# Mutating a minibinder against a carrier domain-containing protein

The target is a carrier domain-containing protein from Streptosporangiaceae.

Target sequence: MTTTTTSGLRMRLAELASAASEQEVGVDEILAAPDSLSALGVTSLALLRLLDAVESEFQVYVDLEENPSLMDNIDDLAAYITESSPEPV

Starting binder sequence: SPEIAAKLALKREVLSELEEIRKVSSPEEIRRRAAALEERLRRSPLKRTAAILIRFVRRFVREKLN

Modelled complex:
């Protein structure tokens, strides 16, 4: 069992987003400019992959109709996960 | 929750089909498969989830063909 901190969560999300992009966008690029994954070139397919990975790993459900830009900004996504997590740290 | 499970299943169905469409090079076939996917989504009882996924399918097509 791994305790997730705010900085650790940002790192994990950057890793997931990079993997979802098939490493076309690097972890360091994402951490340096977290405001918009789309602006870094993360495609719609990669964003959907990221959403699926987040829901699986963190046991949360993200309804994009209610949170339209959530997955495009990893800091907003981290805040959402922290508030929604069944095991808050 | 059965509702959340159904929403996740629908999203995963779309993801799987887009992964297959990504392998297609013919613009006509890409458009045809994407239109069929949108039609299936329009008929889903999960109206909010389907609407979101249709937007993803349309964005995917724009990215793929532009």
């Amino acid at each position: 069992m791994t305790t997730t901190t705010t900085s650790g969560l940002r790192m994990r999300l950057a890793e997931l987003a990079s993997a979802a992009s098939e490493q076309e966008v690097g972890v360091d690029e994402i951490l340096a400019a977290p405001d918009s994954l789309s602006a870094l070139g993360v495609t719609s397919l990669a964003l959907l992959r990221l959403l699926d990975a987040v829901e699986s790993e963190f046991q949360v459900y993200v309804d994009l109709e209610e949170n339209p830009s959530l997955m495009d900004n990893i800091d907003d996504l981290a805040a959402y996960i922290t508030e929604s997590s069944p095991e808050p740290v | 929750s059965p509702e959340i499970a159904a929403k996740l299943a629908l999203k995963r169905e779309v993801l799987s089909e887009l992964e297959e469409i990504r392998k297609v090079s013919s613009p006509e076939e890409i458009r045809r498969r994407a239109a069929a996917l949108e039609e299936r989504l329009r008929r889903s009882p999960l109206k909010r989830t389907a609407a979101i996924l249709i937007r993803f399918v349309r964005r995917f097509v724009r990215e793929k063909l532009n």

All structures here are predicted, and every change in binding is a computational model's judgment of them, not a measurement.

## Step 1

Problem: Binder Lys11, in helix 1, rests against target Leu48 and Leu51 and forms a salt bridge with Glu55. What does Lys11→Trp do?

Solution: The variant is far inferior by the score and cannot be confidently placed on the target. Lost charge, added bulk or both may be responsible. The starting sequence remains the working design.

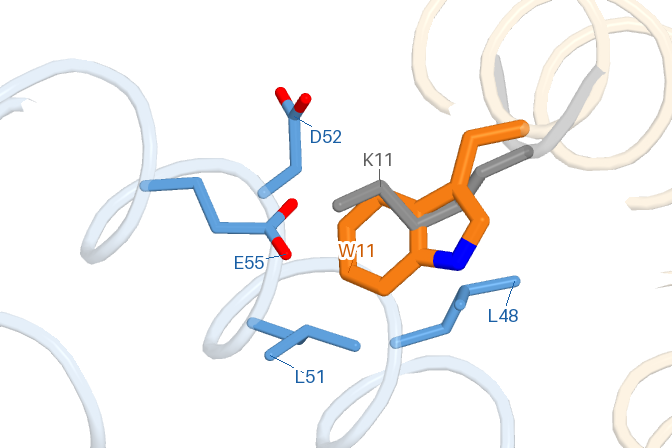
Lys11→Trp overlaid on the earlier pose, with the old side chain gray, the new one orange, and target Leu48, Leu51, Asp52 and Glu55 blue. Only one of the repeated predictions is pictured each time, with dashes for its possible hydrogen bonds; the discussion ignores those that don't recur across predictions.

## Step 2

Problem: Binder Arg12, in helix 1, pairs with target Asp52 and hydrogen-bonds to Ser56. How does Arg12→Pro fare?

Solution: It is inferior by the score and is dropped. Proline only grazes target Asp52, loses both polar links and may distort the helix.

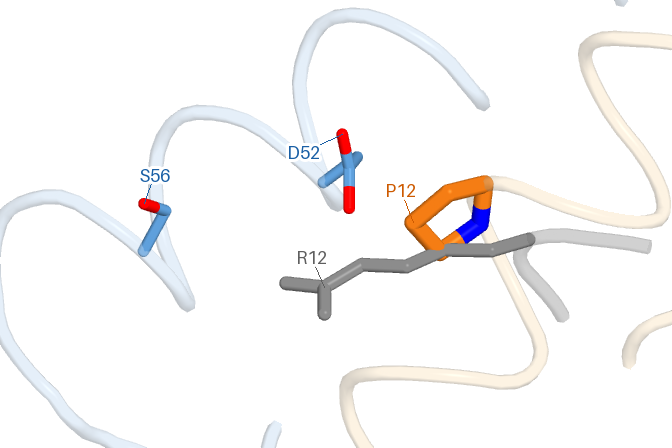
Arg12→Pro beside target Asp52 and Ser56.

## Step 3

Problem: Binder Arg48, in helix 3, just brushes target Glu65. Does Arg48→His matter?

Solution: The score hardly moves, so arginine stays. Histidine makes no lasting contact, but there was apparently little to lose.

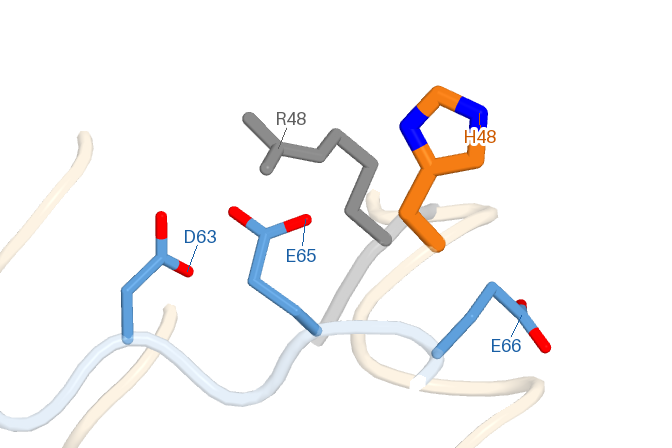
Arg48→His with target Asp63, Glu65 and Glu66.

## Step 4

Problem: Binder Lys11 touches both target leucines and target Glu55. What follows from Lys11→Leu?

Solution: By the score this is far inferior, and lysine stays. No reliable binding arrangement emerges, suggesting that hydrophobic packing cannot replace the positive charge.

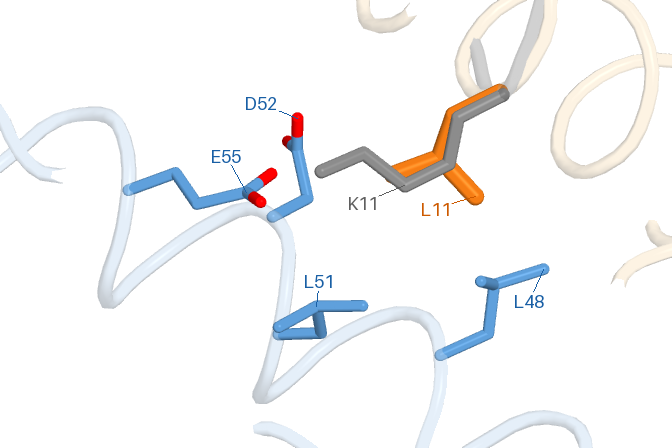
Lys11→Leu overlaid on the earlier pose, with target Leu48, Leu51 and Glu55.

## Step 5

Problem: In binder helix 1, Ile4 lies against target Tyr61, while Lys11 pairs with target Glu55. What about Ile4→Leu/Lys11→Glu?

Solution: The pair is far inferior by the score and is discarded. Its placement is uncertain. Repulsion between binder Glu11 and target Asp52 and Glu55 is plausible, though neither mutation is tested alone.

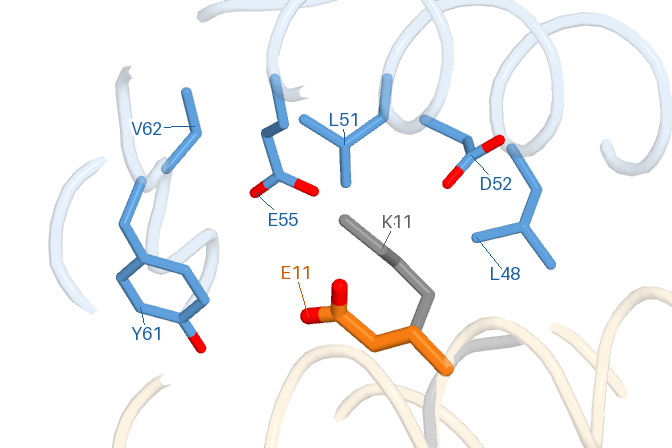
Lys11→Glu overlaid on the earlier pose, near target Asp52, Glu55 and Tyr61.

## Step 6

Problem: Binder Glu19 (helix 1) touches target Leu45 and pairs with Arg49; binder Ile52 (helix 3) meets target Leu64 and Glu65. How does Glu19→Asp/Ile52→Met compare?

Solution: It scores about the same and is not kept. Aspartate retains the salt bridge and methionine still reaches target Leu64, which probably preserves what matters.

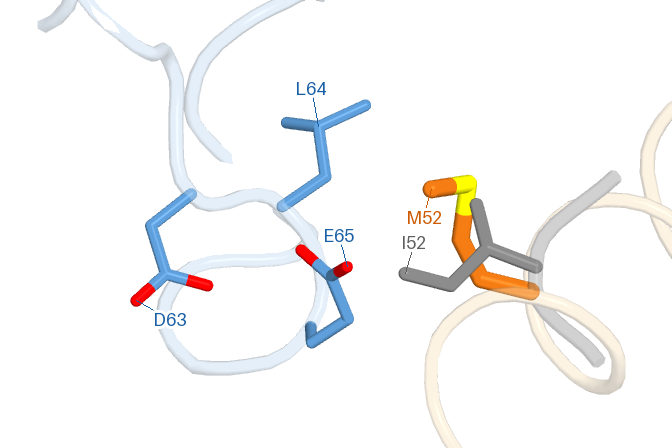
Ile52→Met beside target Asp63, Leu64 and Glu65.

## Step 7

Problem: Binder Phe56, in helix 3, nestles against target Leu48, Leu64 and Met71. What happens with Phe56→Asp?

Solution: The score is roughly level, and phenylalanine stays. Aspartate only skims target Ser44 and Leu48, while binder Lys11 gains a hydrogen bond to the target's Val62 backbone. The contacts do not clearly explain this tolerance.

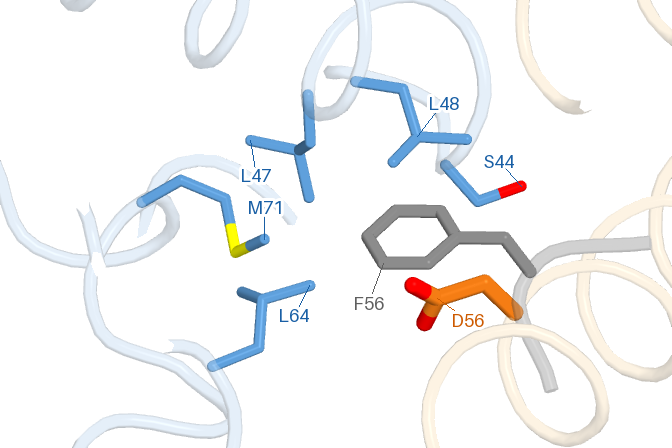
Phe56→Asp with target Ser44, Leu48, Leu64 and Met71.

## Step 8

Problem: Binder Arg22, in helix 1, pairs with target Glu22 but sits near target Arg49. Binder Val24, in a loop, has no stable target contact. What does Arg22→Asn/Val24→Ile bring?

Solution: Superior by the score, this becomes the working design. Asn22 settles against target Leu45, Ile24 stays off the interface, and binder Lys11 gains contacts with target Tyr61 and Val62. Relief of arginine–arginine repulsion may help, but the mutations' effects cannot be separated.

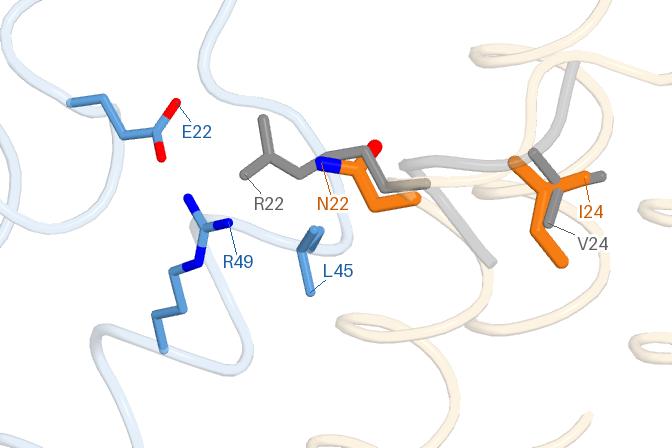
Arg22→Asn/Val24→Ile with target Glu22, Leu45 and Arg49.

## Step 9

Problem: Binder Ile4 touches target Tyr61, and binder Arg59, in helix 3, leans on target Ser44. How does Ile4→Leu/Arg59→Asn do?

Solution: It is about equal by the score, and neither mutation is adopted. Leucine keeps its partner, while asparagine scarcely reaches target Ser44, apparently at little cost.

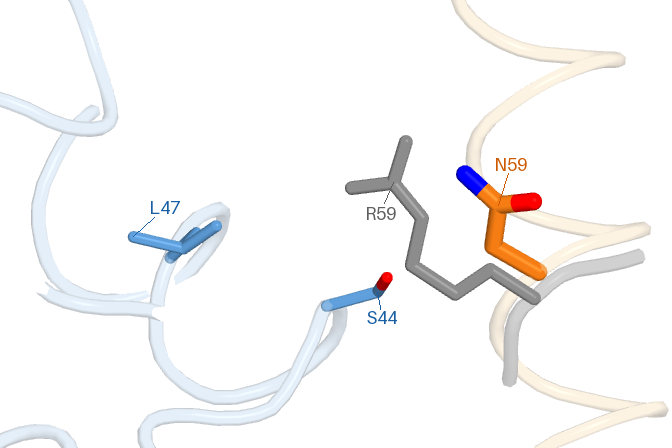
Arg59→Asn near target Ser44 and Leu47.

## Step 10

Problem: Binder Lys7 (helix 1) lies on target Tyr61. Binder Glu63 (helix 3) touches target Thr43 and hydrogen-bonds to Ser44's backbone and side chain. What comes of Lys7→Tyr/Glu63→Ser?

Solution: The result is far inferior by the score and is set aside. Tyr7 touches target Tyr61 and Asp63 and hydrogen-bonds to the Val62 and Leu64 backbone, but binder Ser63 loses hold of the target. Binder Leu8 and Lys11 also leave target Tyr61. The lost Ser44 bonds may outweigh the gains, although tyrosine could share the blame.

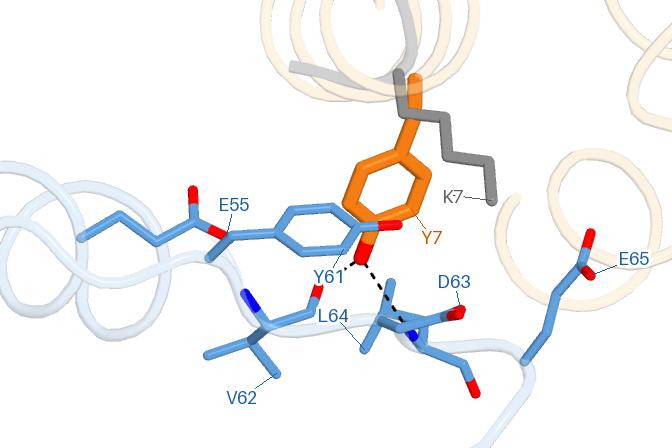
Lys7→Tyr with target Tyr61, Val62, Asp63 and Leu64.

## Step 11

Problem: Binder Glu39, in helix 2, makes no regular target contact, whereas Arg59 meets target Ser44. What is the effect of Glu39→Arg/Arg59→Gln?

Solution: The pair is superior by the score, and both mutations carry forward. Gln59 keeps the contact, and Arg39 makes none. Binder Lys7 gains a salt bridge to target Asp63, and binder Lys11 shifts from target Tyr61 to Leu64. A more positive binder may suit this acidic target, but neither mutation can be credited alone.

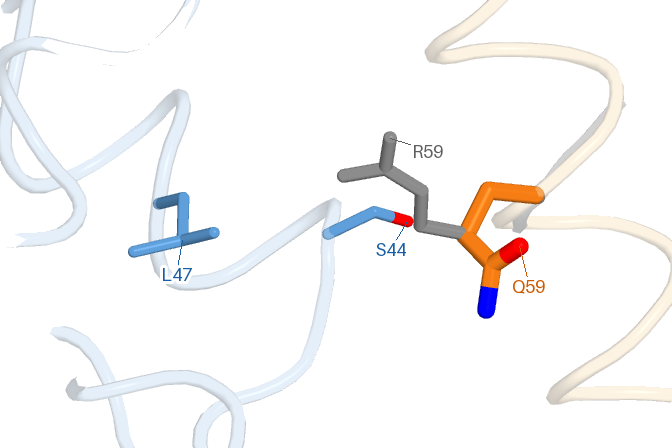
Arg59→Gln near target Ser44 and Leu47.

## Step 12

Problem: Binder Arg48 now forms a salt bridge with target Glu65. What does Arg48→Ala change?

Solution: Little changes in the score, and arginine remains. Alanine still touches target Glu65, but the bridge and binder Thr49's hydrogen bonds to that residue vanish, so these links seem dispensable.

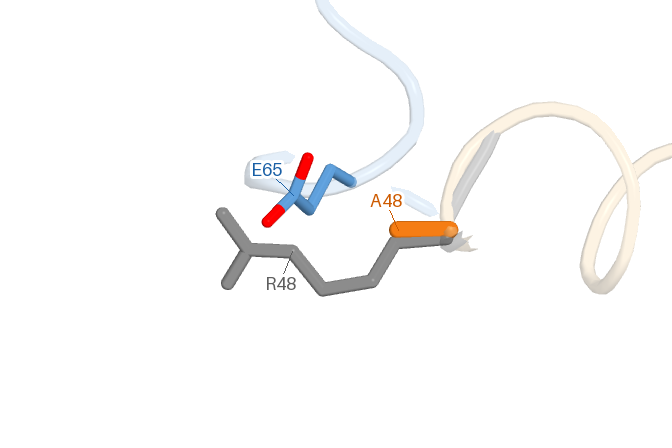
Arg48→Ala beside target Glu65.

## Step 13

Problem: Binder Leu15, in helix 1, sits against target Leu48, Arg49 and Asp52; binder Phe56 covers target Leu48 and Met71. Where does Leu15→Ala/Phe56→Leu land?

Solution: It is inferior by the score and is rejected. Leu56 keeps both partners, Ala15 reaches only target Leu48, and binder Glu63 loses packing against target Ser44. Since position 56 tolerates even aspartate, shortening Leu15 is the likelier cause.

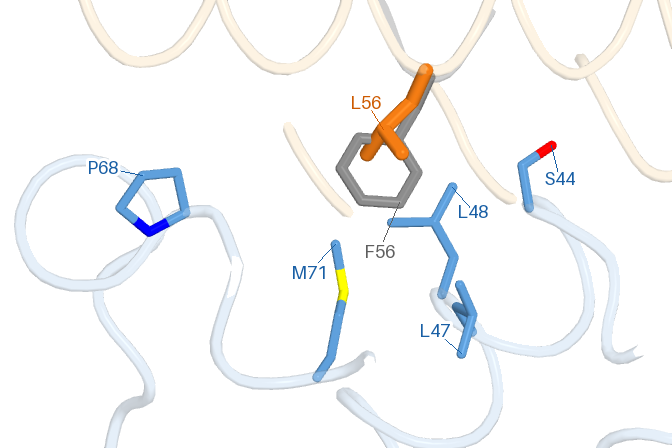
Phe56→Leu with target Leu48, Pro68 and Met71.

## Step 14

Problem: Binder Lys7 touches target Tyr61 and pairs with Asp63 and Glu65; binder Phe56 meets target Leu48 and Met71. How about Lys7→Glu/Phe56→Met?

Solution: The score is much the same, so the working design stands. Met56 keeps both contacts. Glu7 hydrogen-bonds to target Tyr61, perhaps offsetting the lost salt bridges and its closeness to negative Asp63.

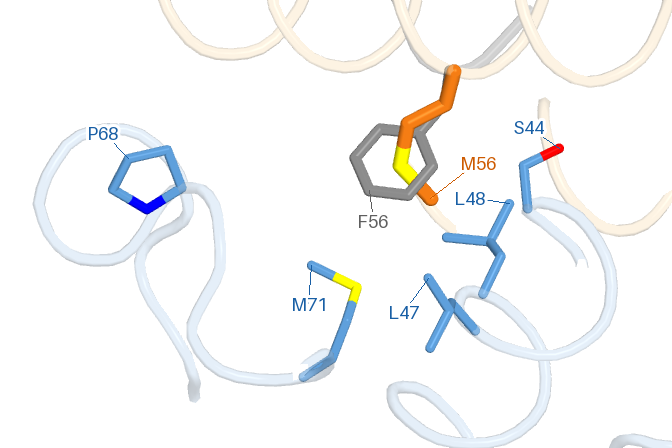
Phe56→Met with target Leu48, Pro68 and Met71.

## Step 15

Problem: Binder Ile52 contacts target Leu64 and Glu65, and binder Gln59 contacts target Ser44. Does Ile52→Val/Gln59→Met shift anything?

Solution: It roughly ties by the score and is not retained. Valine still meets target Leu64 and methionine target Ser44, which may suffice despite rearranged contacts elsewhere.

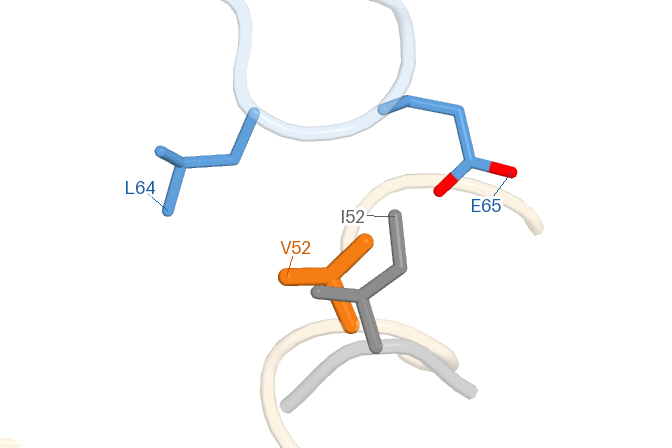
Ile52→Val beside target Leu64 and Glu65.

## Step 16

Problem: Binder Lys11 now lies against target Leu51 and Leu64, pairs with Glu55 and hydrogen-bonds to the Val62 backbone. What does Lys11→Arg do?

Solution: By the score it is superior, and it is kept. Arginine retains both leucine contacts and bridges to target Asp52 as well as Glu55, though the backbone bond goes and binder Lys7 leaves target Tyr61. Its broad charged tip probably helps by spanning both acids.

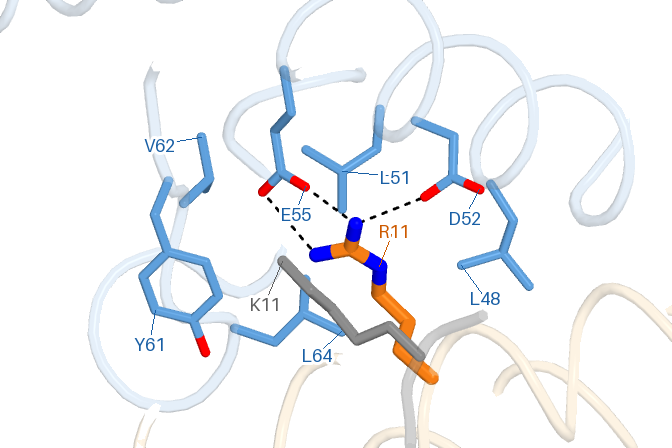
Lys11→Arg with target Leu51, Asp52, Glu55 and Leu64.

## The final design and what the target wants

The best design carries Lys11→Arg/Arg22→Asn/Val24→Ile/Glu39→Arg/Arg59→Gln. It is far superior to the start by the score, with a confidently predicted interface.

Final sequence: SPEIAAKLALRREVLSELEEINKISSPEEIRRRAAALERRLRRSPLKRTAAILIRFVRQFVREKLN

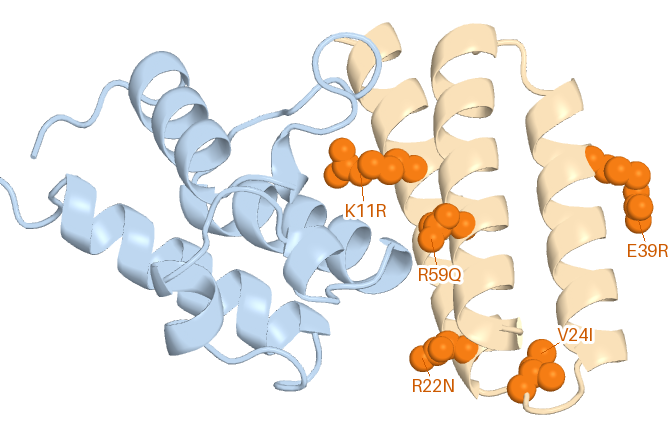
The final complex, with the target pale blue, the binder pale orange and the mutated side chains as orange spheres.

The predictions most clearly favor a long, positive side chain at binder position 11, with arginine ahead of lysine, reaching past target leucines to Asp52 and Glu55. They also favor keeping binder Arg12 opposite target Asp52. Paired mutations suggest, less firmly, a sizeable hydrophobic residue at binder position 15, a glutamate at 63 to accept hydrogen bonds from target Ser44, and a neutral residue at 22 near target Arg49.

Binder positions 48, 52 and 56 touch the target but tolerate the substitutions tried. For predicted binding, avoid hydrophobic or acidic residues at 11, proline at 12 and, probably, short side chains at 15 and 63.